Client: The target is sporulation protein YabP from Coprococcus: MAEAANKNKPHKLIIDNRNSMSMTGVTKVISIDTDLVLLVTEQGKLKITGKNMQASTLDLDKGILELTGNFNTMVYSGEKEGALSLKSLFK

The starting nanobody, numbered sequentially along its chain, is: QLQLVESGGGLVQAGGSMRLSCAASGSIRLHIMGWHRQAPGKQRELVAAIAVEMTDIDDSVKGRFTISRDNTKNTVYLQMNSLKVEDTAVYYCARYRLRSGDFGYWGQGTQVTVSS

Computed backbone of the complex, before any changes:
Amino acid sequence: MAEAANKNKPHKLIIDNRNSMSMTGVTKVISIDTDLVLLVTEQGKLKITGKNMQASTLDLDKGILELTGNFNTMVYSGEKEGALSLKSLFK
Amino acid sequence: QLQLVESGGGLVQAGGSMRLSCAASGSIRLHIMGWHRQAPGKQRELVAAIAVEMTDIDDSVKGRFTISRDNTKNTVYLQMNSLKVEDTAVYYCARYRLRSGDFGYWGQGTQVTVSS
Repeated sequence: MAEAANKNKPHKLIIDNRNSMSMTGVTKVISIDTDLVLLVTEQGKLKITGKNMQASTLDLDKGILELTGNFNTMVYSGEKEGALSLKSLFK
Repeated sequence: QLQLVESGGGLVQAGGSMRLSCAASGSIRLHIMGWHRQAPGKQRELVAAIAVEMTDIDDSVKGRFTISRDNTKNTVYLQMNSLKVEDTAVYYCARYRLRSGDFGYWGQGTQVTVSS
């Protein structure tokens, strides 16, 4: 249970056996495709690559995302806010 | 394999309204979906896109068209208001592929014809 008033919520990412992943501090989900996931977290934009990825739990009010699949890379980029918009994906 | 089926097109008078539907054979809740159109002799163009909590509407139809979805029905909608003859086109539903950086899943299209 997370504190309701936690302004700078911690971002945690825990990977079990590279087939289960739990996250806190998720602020936006852009897309969860089977081979690529694009998110915004309290610590910046996060791009996850893998296979057969899907969300088993998603609660953005609490900032929780749980994924299953086969995870390959997890790459942070940029600041937690910024140029992430749908238009920027279509250039 | 994902299937997308458009419906709701047809003939409409200028100034009228029409709602297009795109039924998906699988979940769309966590994916980027889009509506494109292709007028005779023109290239296919993106009209509107929707992601989990974000939308993008092309400037040429901003204020007249709205994109939405019903995740329980796996359906994406395009509400078209104040229709003009230049909106006449085949309208396509599509799903974006992040890995490829393009819309890679397409429906067959539905014709929209706006008469003056």

Consultant: All structures and outcomes here come from computation, with none measured by experiment.

Client: Should D56->L/F103->W in the binder be considered a gain-of-binding variant?

Consultant: Yes, it is predicted to gain binding, and it becomes the working design. Leucine keeps the aspartate's contacts with target L86 and K87 and also reaches F90, while tryptophan takes over the phenylalanine's place against F90. More nonpolar surface around that target ring may help, but neither substitution can be credited alone.

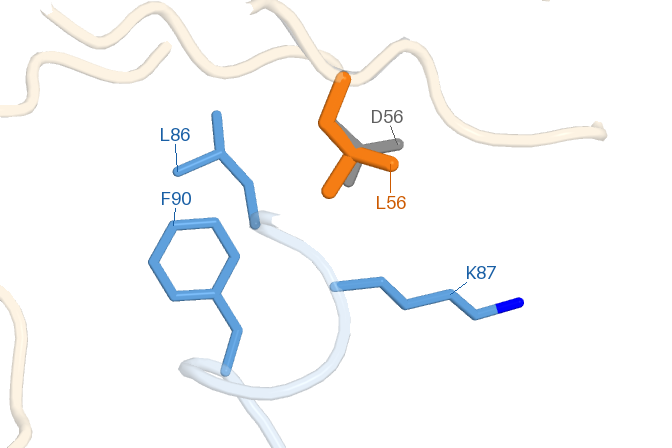
D56->L is shown with target L86, K87 and F90, with the old side chain gray, the new one orange and target residues blue. Dashes in these pictures mark polar contacts in a single prediction; some don't hold up in repeat predictions, and the text doesn't count them.

Client: Were the binder to carry V52->F, how would it fare?

Consultant: Likely on par with the working design, so valine stays. In CDR2, the ring keeps contact with target V29 and extends to L58 and L60, but binder E53 loses its contact with that same L60. The changes may cancel out.

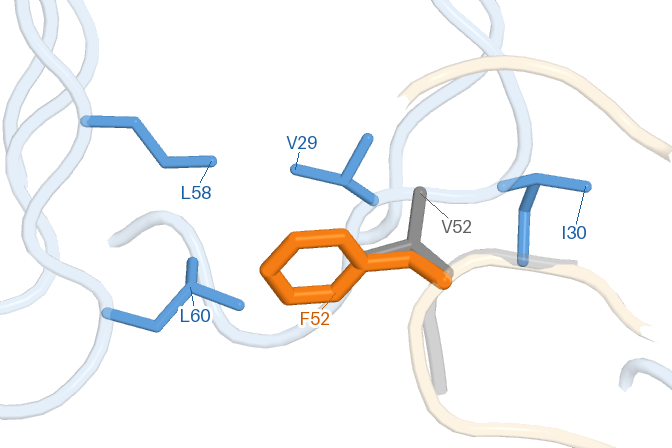
V52->F is shown with target V29, I30, L58 and L60.

Client: Is R99->S beneficial, detrimental or neutral?

Consultant: Detrimental, by prediction. This CDR3 arginine hydrogen-bonds to the backbone of target D35 and lies against D35 and L36. Serine still offers D35 a hydrogen bond, but seems too short to supply the packing.

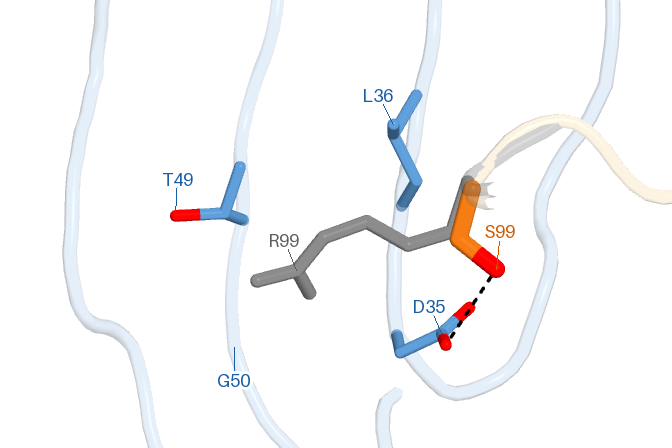
R99->S is shown with target D35, L36, T49 and G50.

Client: Does W103->S outperform the working design?

Consultant: No, it is expected to underperform. Tryptophan rests on target F90, whereas serine finds no lasting partner. Binder I32 also leaves F90, and hydrogen bonds to target L89 and D33 disappear. A new salt bridge from binder R95 to target D33 apparently cannot compensate.

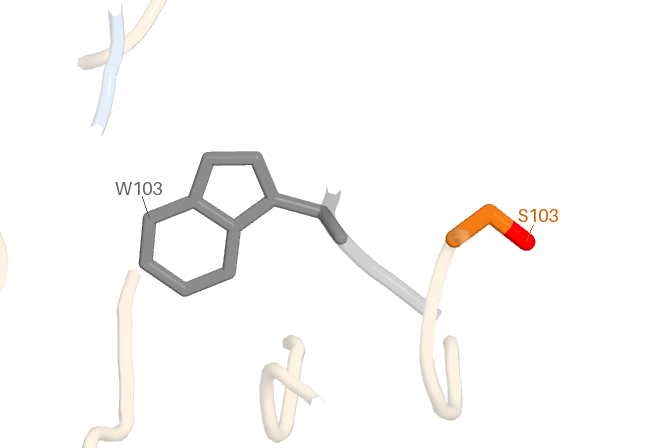
W103->S is shown with the old binder laid onto the new pose and no target residue near enough to draw.

Client: Would I50->V/L98->K count as a gain in binding?

Consultant: No, predicted binding falls sharply, and the complex cannot be modelled reliably. Binder I50 only grazes target L86, while binder L98 sits among target S31, D33, L36, L38 and L89. Putting a charge among those leucines is a plausible cause, though this round does not separate the substitutions.

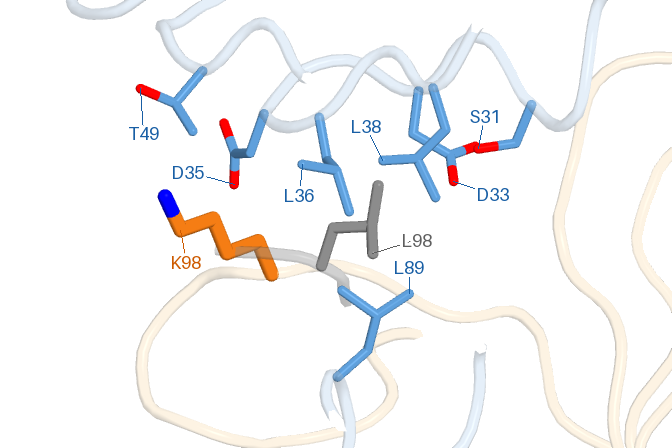
L98->K is shown with target S31, D33, D35, L36, L38, T49 and L89.

Client: How would the binder fare with E53->G?

Consultant: Likely worse than the working design. Glutamate leans on target L60, and glycine holds no steady contact. Removing the side chain probably costs that packing and may loosen CDR2.

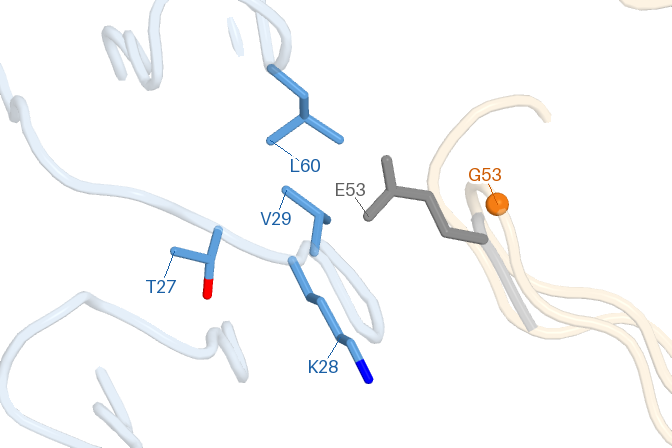
E53->G is shown with target T27, K28, V29 and L60.

Client: Which label fits E53->Q: beneficial, detrimental or neutral?

Consultant: Beneficial in the predictions, so it joins the working design. Glutamine keeps target L60, adds K28, and hydrogen-bonds to the backbone of V29 through both its side chain and its own backbone. Next door, binder V52 gains packing and a backbone hydrogen bond with target I30. Unlike a carboxylate, an amide can donate a hydrogen bond, which may help CDR2 pair with this target strand.

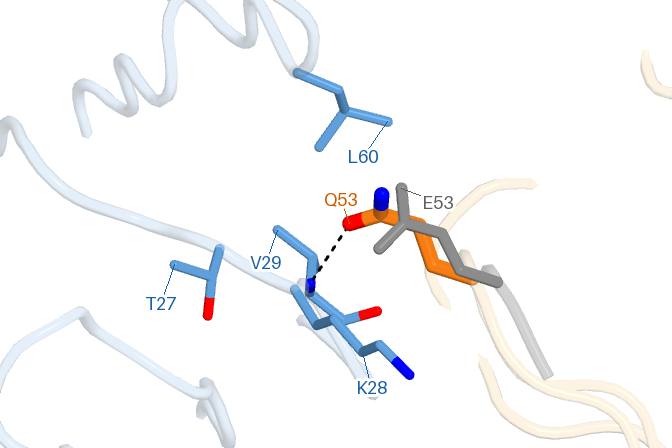
E53->Q is shown with target T27, K28, V29 and L60.

Client: Does H31->V/A51->V bind better than the working design?

Consultant: No, it is predicted to do far worse, with no trustworthy placement on the target. Binder H31 hydrogen-bonds to target D33, and binder A51 fits against target I30 and L86. Valine cannot make the histidine's bond and may crowd the alanine's space, so either could be responsible.

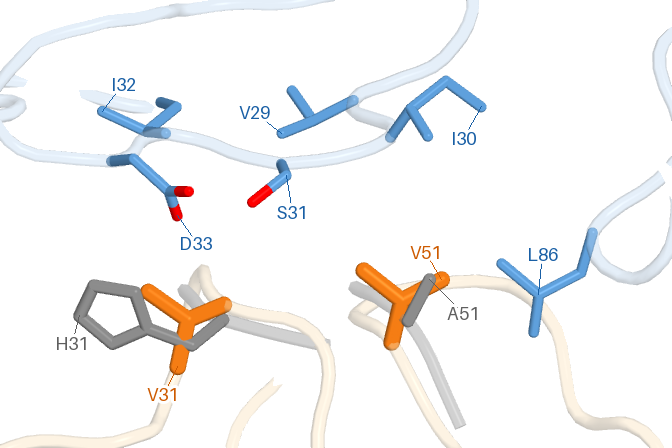
H31->V/A51->V is shown with target V29, I30, S31, I32, D33 and L86.

Client: Is L98->G a gain-of-binding variant?

Consultant: No, it loses binding in the model. Leucine nestles against target S31, D33, L36 and L38, with its backbone bonded to D33. Glycine merely brushes the site, and binder L30 loses its backbone bond to target S31. This suggests that nonpolar bulk matters at position 98.

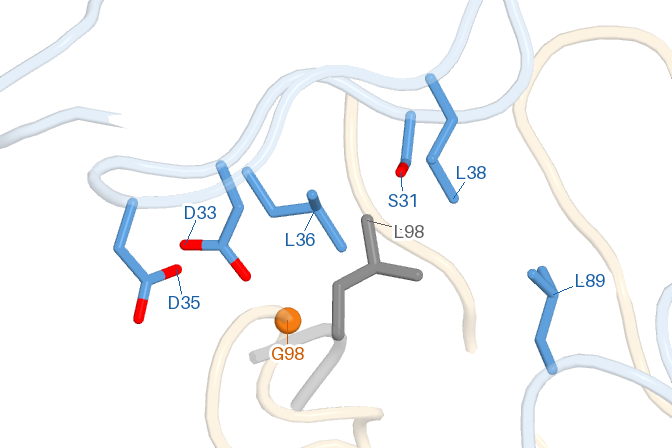
L98->G is shown with target S31, D33, D35, L36, L38 and L89.

Client: Were the binder to carry Q53->M/W103->Y, how would it compare?

Consultant: Likely far worse. Methionine still touches target K28 and L60 but loses the hydrogen bonds to V29. Tyrosine stays on target F90, yet binder I32 leaves that ring and bonds to target S31 and L89 go, while binder R97 gains a salt bridge with target D35. The missing strand bonds may matter, but each substitution's share is unknown.

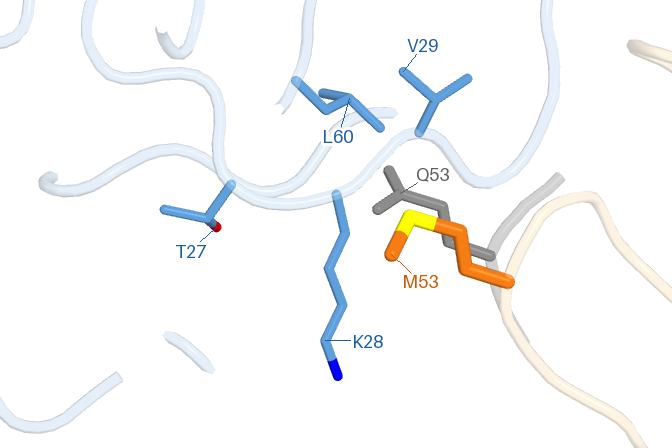
Q53->M is shown with target T27, K28, V29 and L60.

Client: How would you label L56->D/Y96->G?

Consultant: Beneficial, as computed, and both are carried forward. The restored aspartate gives up leucine's packing against target K87 and F90, but hydrogen-bonds to S85 and the backbone of L86 and K87. Those residues begin a helix, where exposed backbone NH groups typically suit a carboxylate. Binder D58 also gains a salt bridge with target K87. Glycine surrenders the tyrosine's packing against target L89 and F90 and its bond to L89. The polar gains may outweigh that loss, or removing the ring may let the binder settle differently.

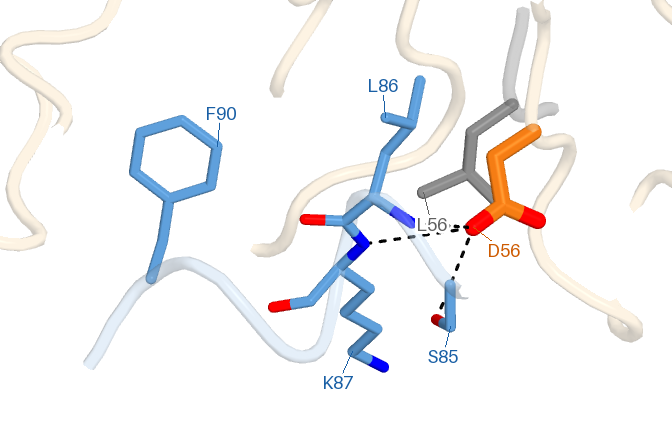
L56->D is shown with target S85, L86, K87 and F90.

Client: Does L30->Y/Q53->F outperform this working design?

Consultant: No, it is predicted to underperform by a wide margin. Tyrosine keeps the leucine's contacts with target S31 and I32 and adds A55 and L58. Phenylalanine retains only target L60, and the CDR2 hydrogen bonds to target V29 and I30 vanish. The extra packing seems a poor trade for strand pairing, though neither substitution is tried alone.

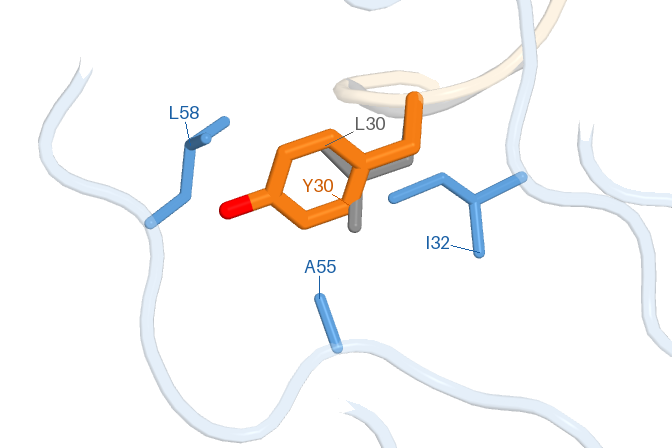
L30->Y is shown with target I32, A55 and L58.

Client: Should M54->W be considered a gain in binding?

Consultant: No, a loss is expected. Methionine lies between target I30 and the stretch from L84 to L86. Tryptophan gains target K28 but drops S85, and although new contacts form elsewhere, binder V52 loses its backbone bond to target I30. The rigid ring may disturb a fit that flexible methionine allows.

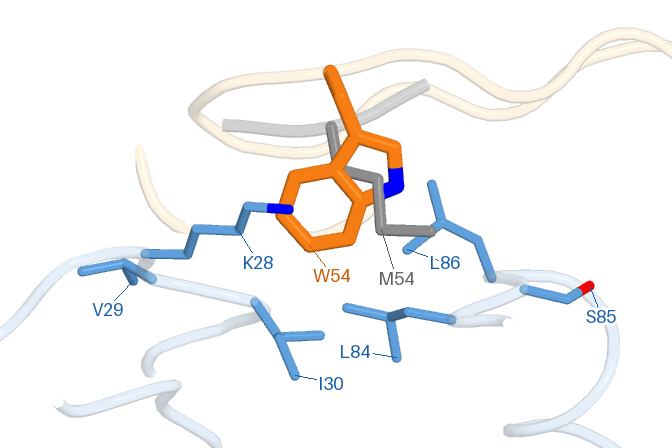
M54->W is shown with target K28, V29, I30, L84, S85 and L86.

Client: How would T55->F/D56->I fare against the target?

Consultant: Likely far worse than the working design. Binder position 55 hardly reaches target L86 with either side chain. Isoleucine contacts target L86 and K87 but lacks the aspartate's hydrogen bonds. That may contribute, but since leucine at 56 is part of an earlier improvement, the contacts do not fully explain so large a drop.

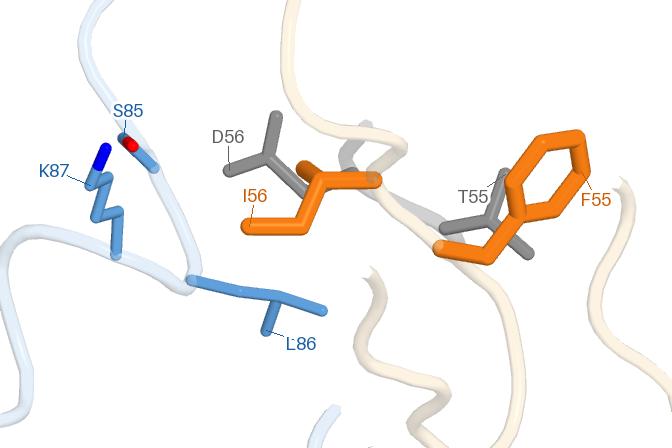
T55->F/D56->I is shown with target S85, L86 and K87.

Client: Choose a label for Q53->G: beneficial, detrimental or neutral.

Consultant: Strongly detrimental, by prediction. Glycine only skims target K28, giving up L60 and the glutamine's bonds to V29. Binder V52 shifts its backbone bond from target I30 to V29. As a lone substitution, this supports the idea that glutamine keeps CDR2 aligned on the strand.

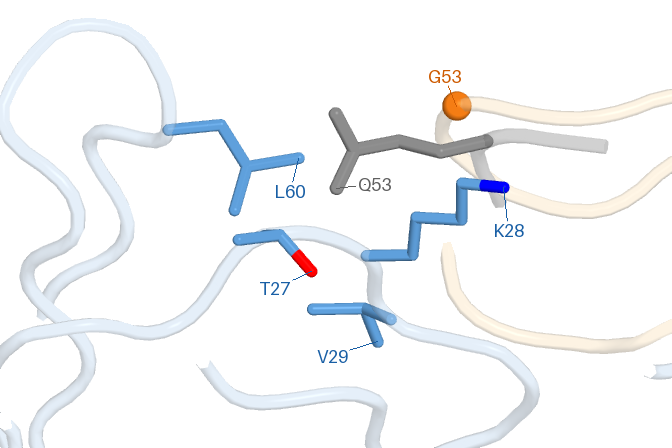
Q53->G is shown with target T27, K28, V29 and L60.

Client: Does D56->E/W103->M beat the working design?

Consultant: No, its computed binding is much poorer. The longer glutamate keeps hydrogen bonds to target S85 and L86 but misses K87. Methionine has no stable contact, although binder H36 and L46 now meet target F90. Bonds from CDR1 to target S31 and D33 also go. Both the acid's length and the missing ring could contribute.

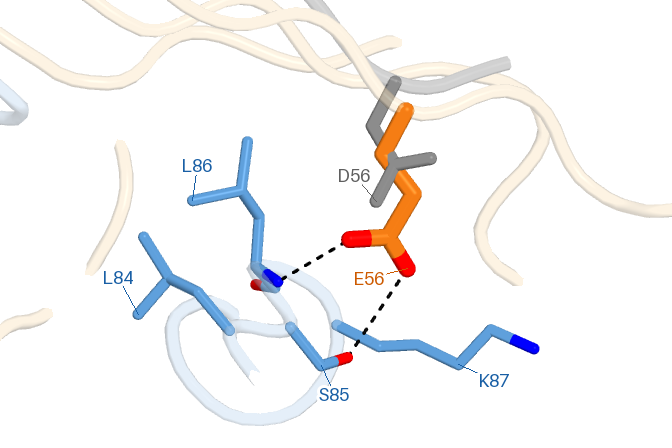
D56->E is shown with target L84, S85, L86 and K87.

Client: Does Q53->T/L98->V qualify as a gain-of-binding variant?

Consultant: No, it is predicted to lose binding. Threonine preserves the hydrogen bonds to target V29, though binder V52 no longer packs against target I30. Valine keeps the backbone bond to target D33 and touches L36, but falls short of L38 and L89. Its shorter reach is a reasonable explanation, without ruling out the threonine.

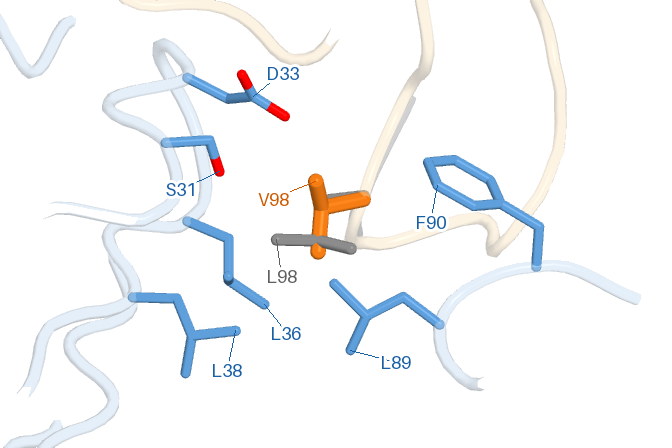
L98->V is shown with target S31, D33, L36, L38, L89 and F90.

Client: Were the binder to carry L30->T/G101->F, how would it do?

Consultant: Likely worse than the working design. Threonine keeps the leucine's contacts and adds a hydrogen bond to the backbone of target I32. Phenylalanine trades glycine's backbone bond with target K91 for contact with L36 and L89. Binder L98 loses target L89, binder H31 loses its bond to target D33, and binder R99 swaps its hydrogen bond to target D35 for a salt bridge. The ring may compete with L98 for space, but its effect is not isolated.

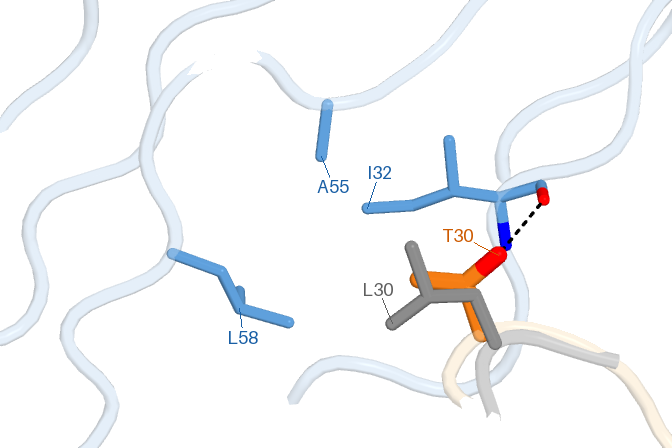
L30->T is shown with target I32, A55 and L58.

Client: Which design comes out best overall?

Consultant: The working design from round eleven, predicted to bind far better than the start. It carries E53->Q/Y96->G/F103->W, with position 56 back at aspartate.

Its sequence is: QLQLVESGGGLVQAGGSMRLSCAASGSIRLHIMGWHRQAPGKQRELVAAIAVQMTDIDDSVKGRFTISRDNTKNTVYLQMNSLKVEDTAVYYCARGRLRSGDWGYWGQGTQVTVSS

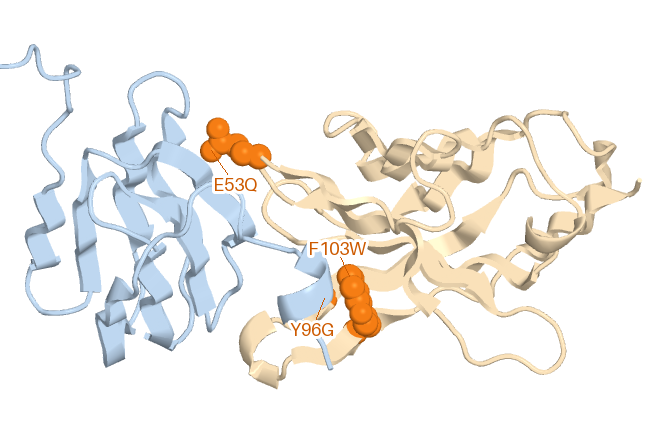
The whole final complex is shown with the target pale blue, the binder pale orange and the side chains that differ from the start as orange spheres.

Client: What does this target want from a binder?

Consultant: The predictions favor hydrogen bonding along the target strand from V29 to I32, supplied by glutamine at binder position 53 and the backbones of binder V52 and L30. They favor leucine at 98 against target L36, L38 and L89, tryptophan at 103 against target F90, arginine at 99 beside target D35, and flexible methionine at 54.

With less certainty, because the evidence comes from paired substitutions, they favor aspartate at binder position 56 facing the start of the target helix, histidine at 31 near target D33, and small residues at binder positions 51, 96 and 101.

They disfavor cutting binder positions 53, 98, 99 or 103 down to glycine or serine, putting a bulky ring at 54, and probably placing a charge at 98. Extra aromatic contact at 30, 52 or 101 brings no predicted gain in the variants tried, so preserving the strand pairing and the existing nonpolar fit looks more useful than adding bulk.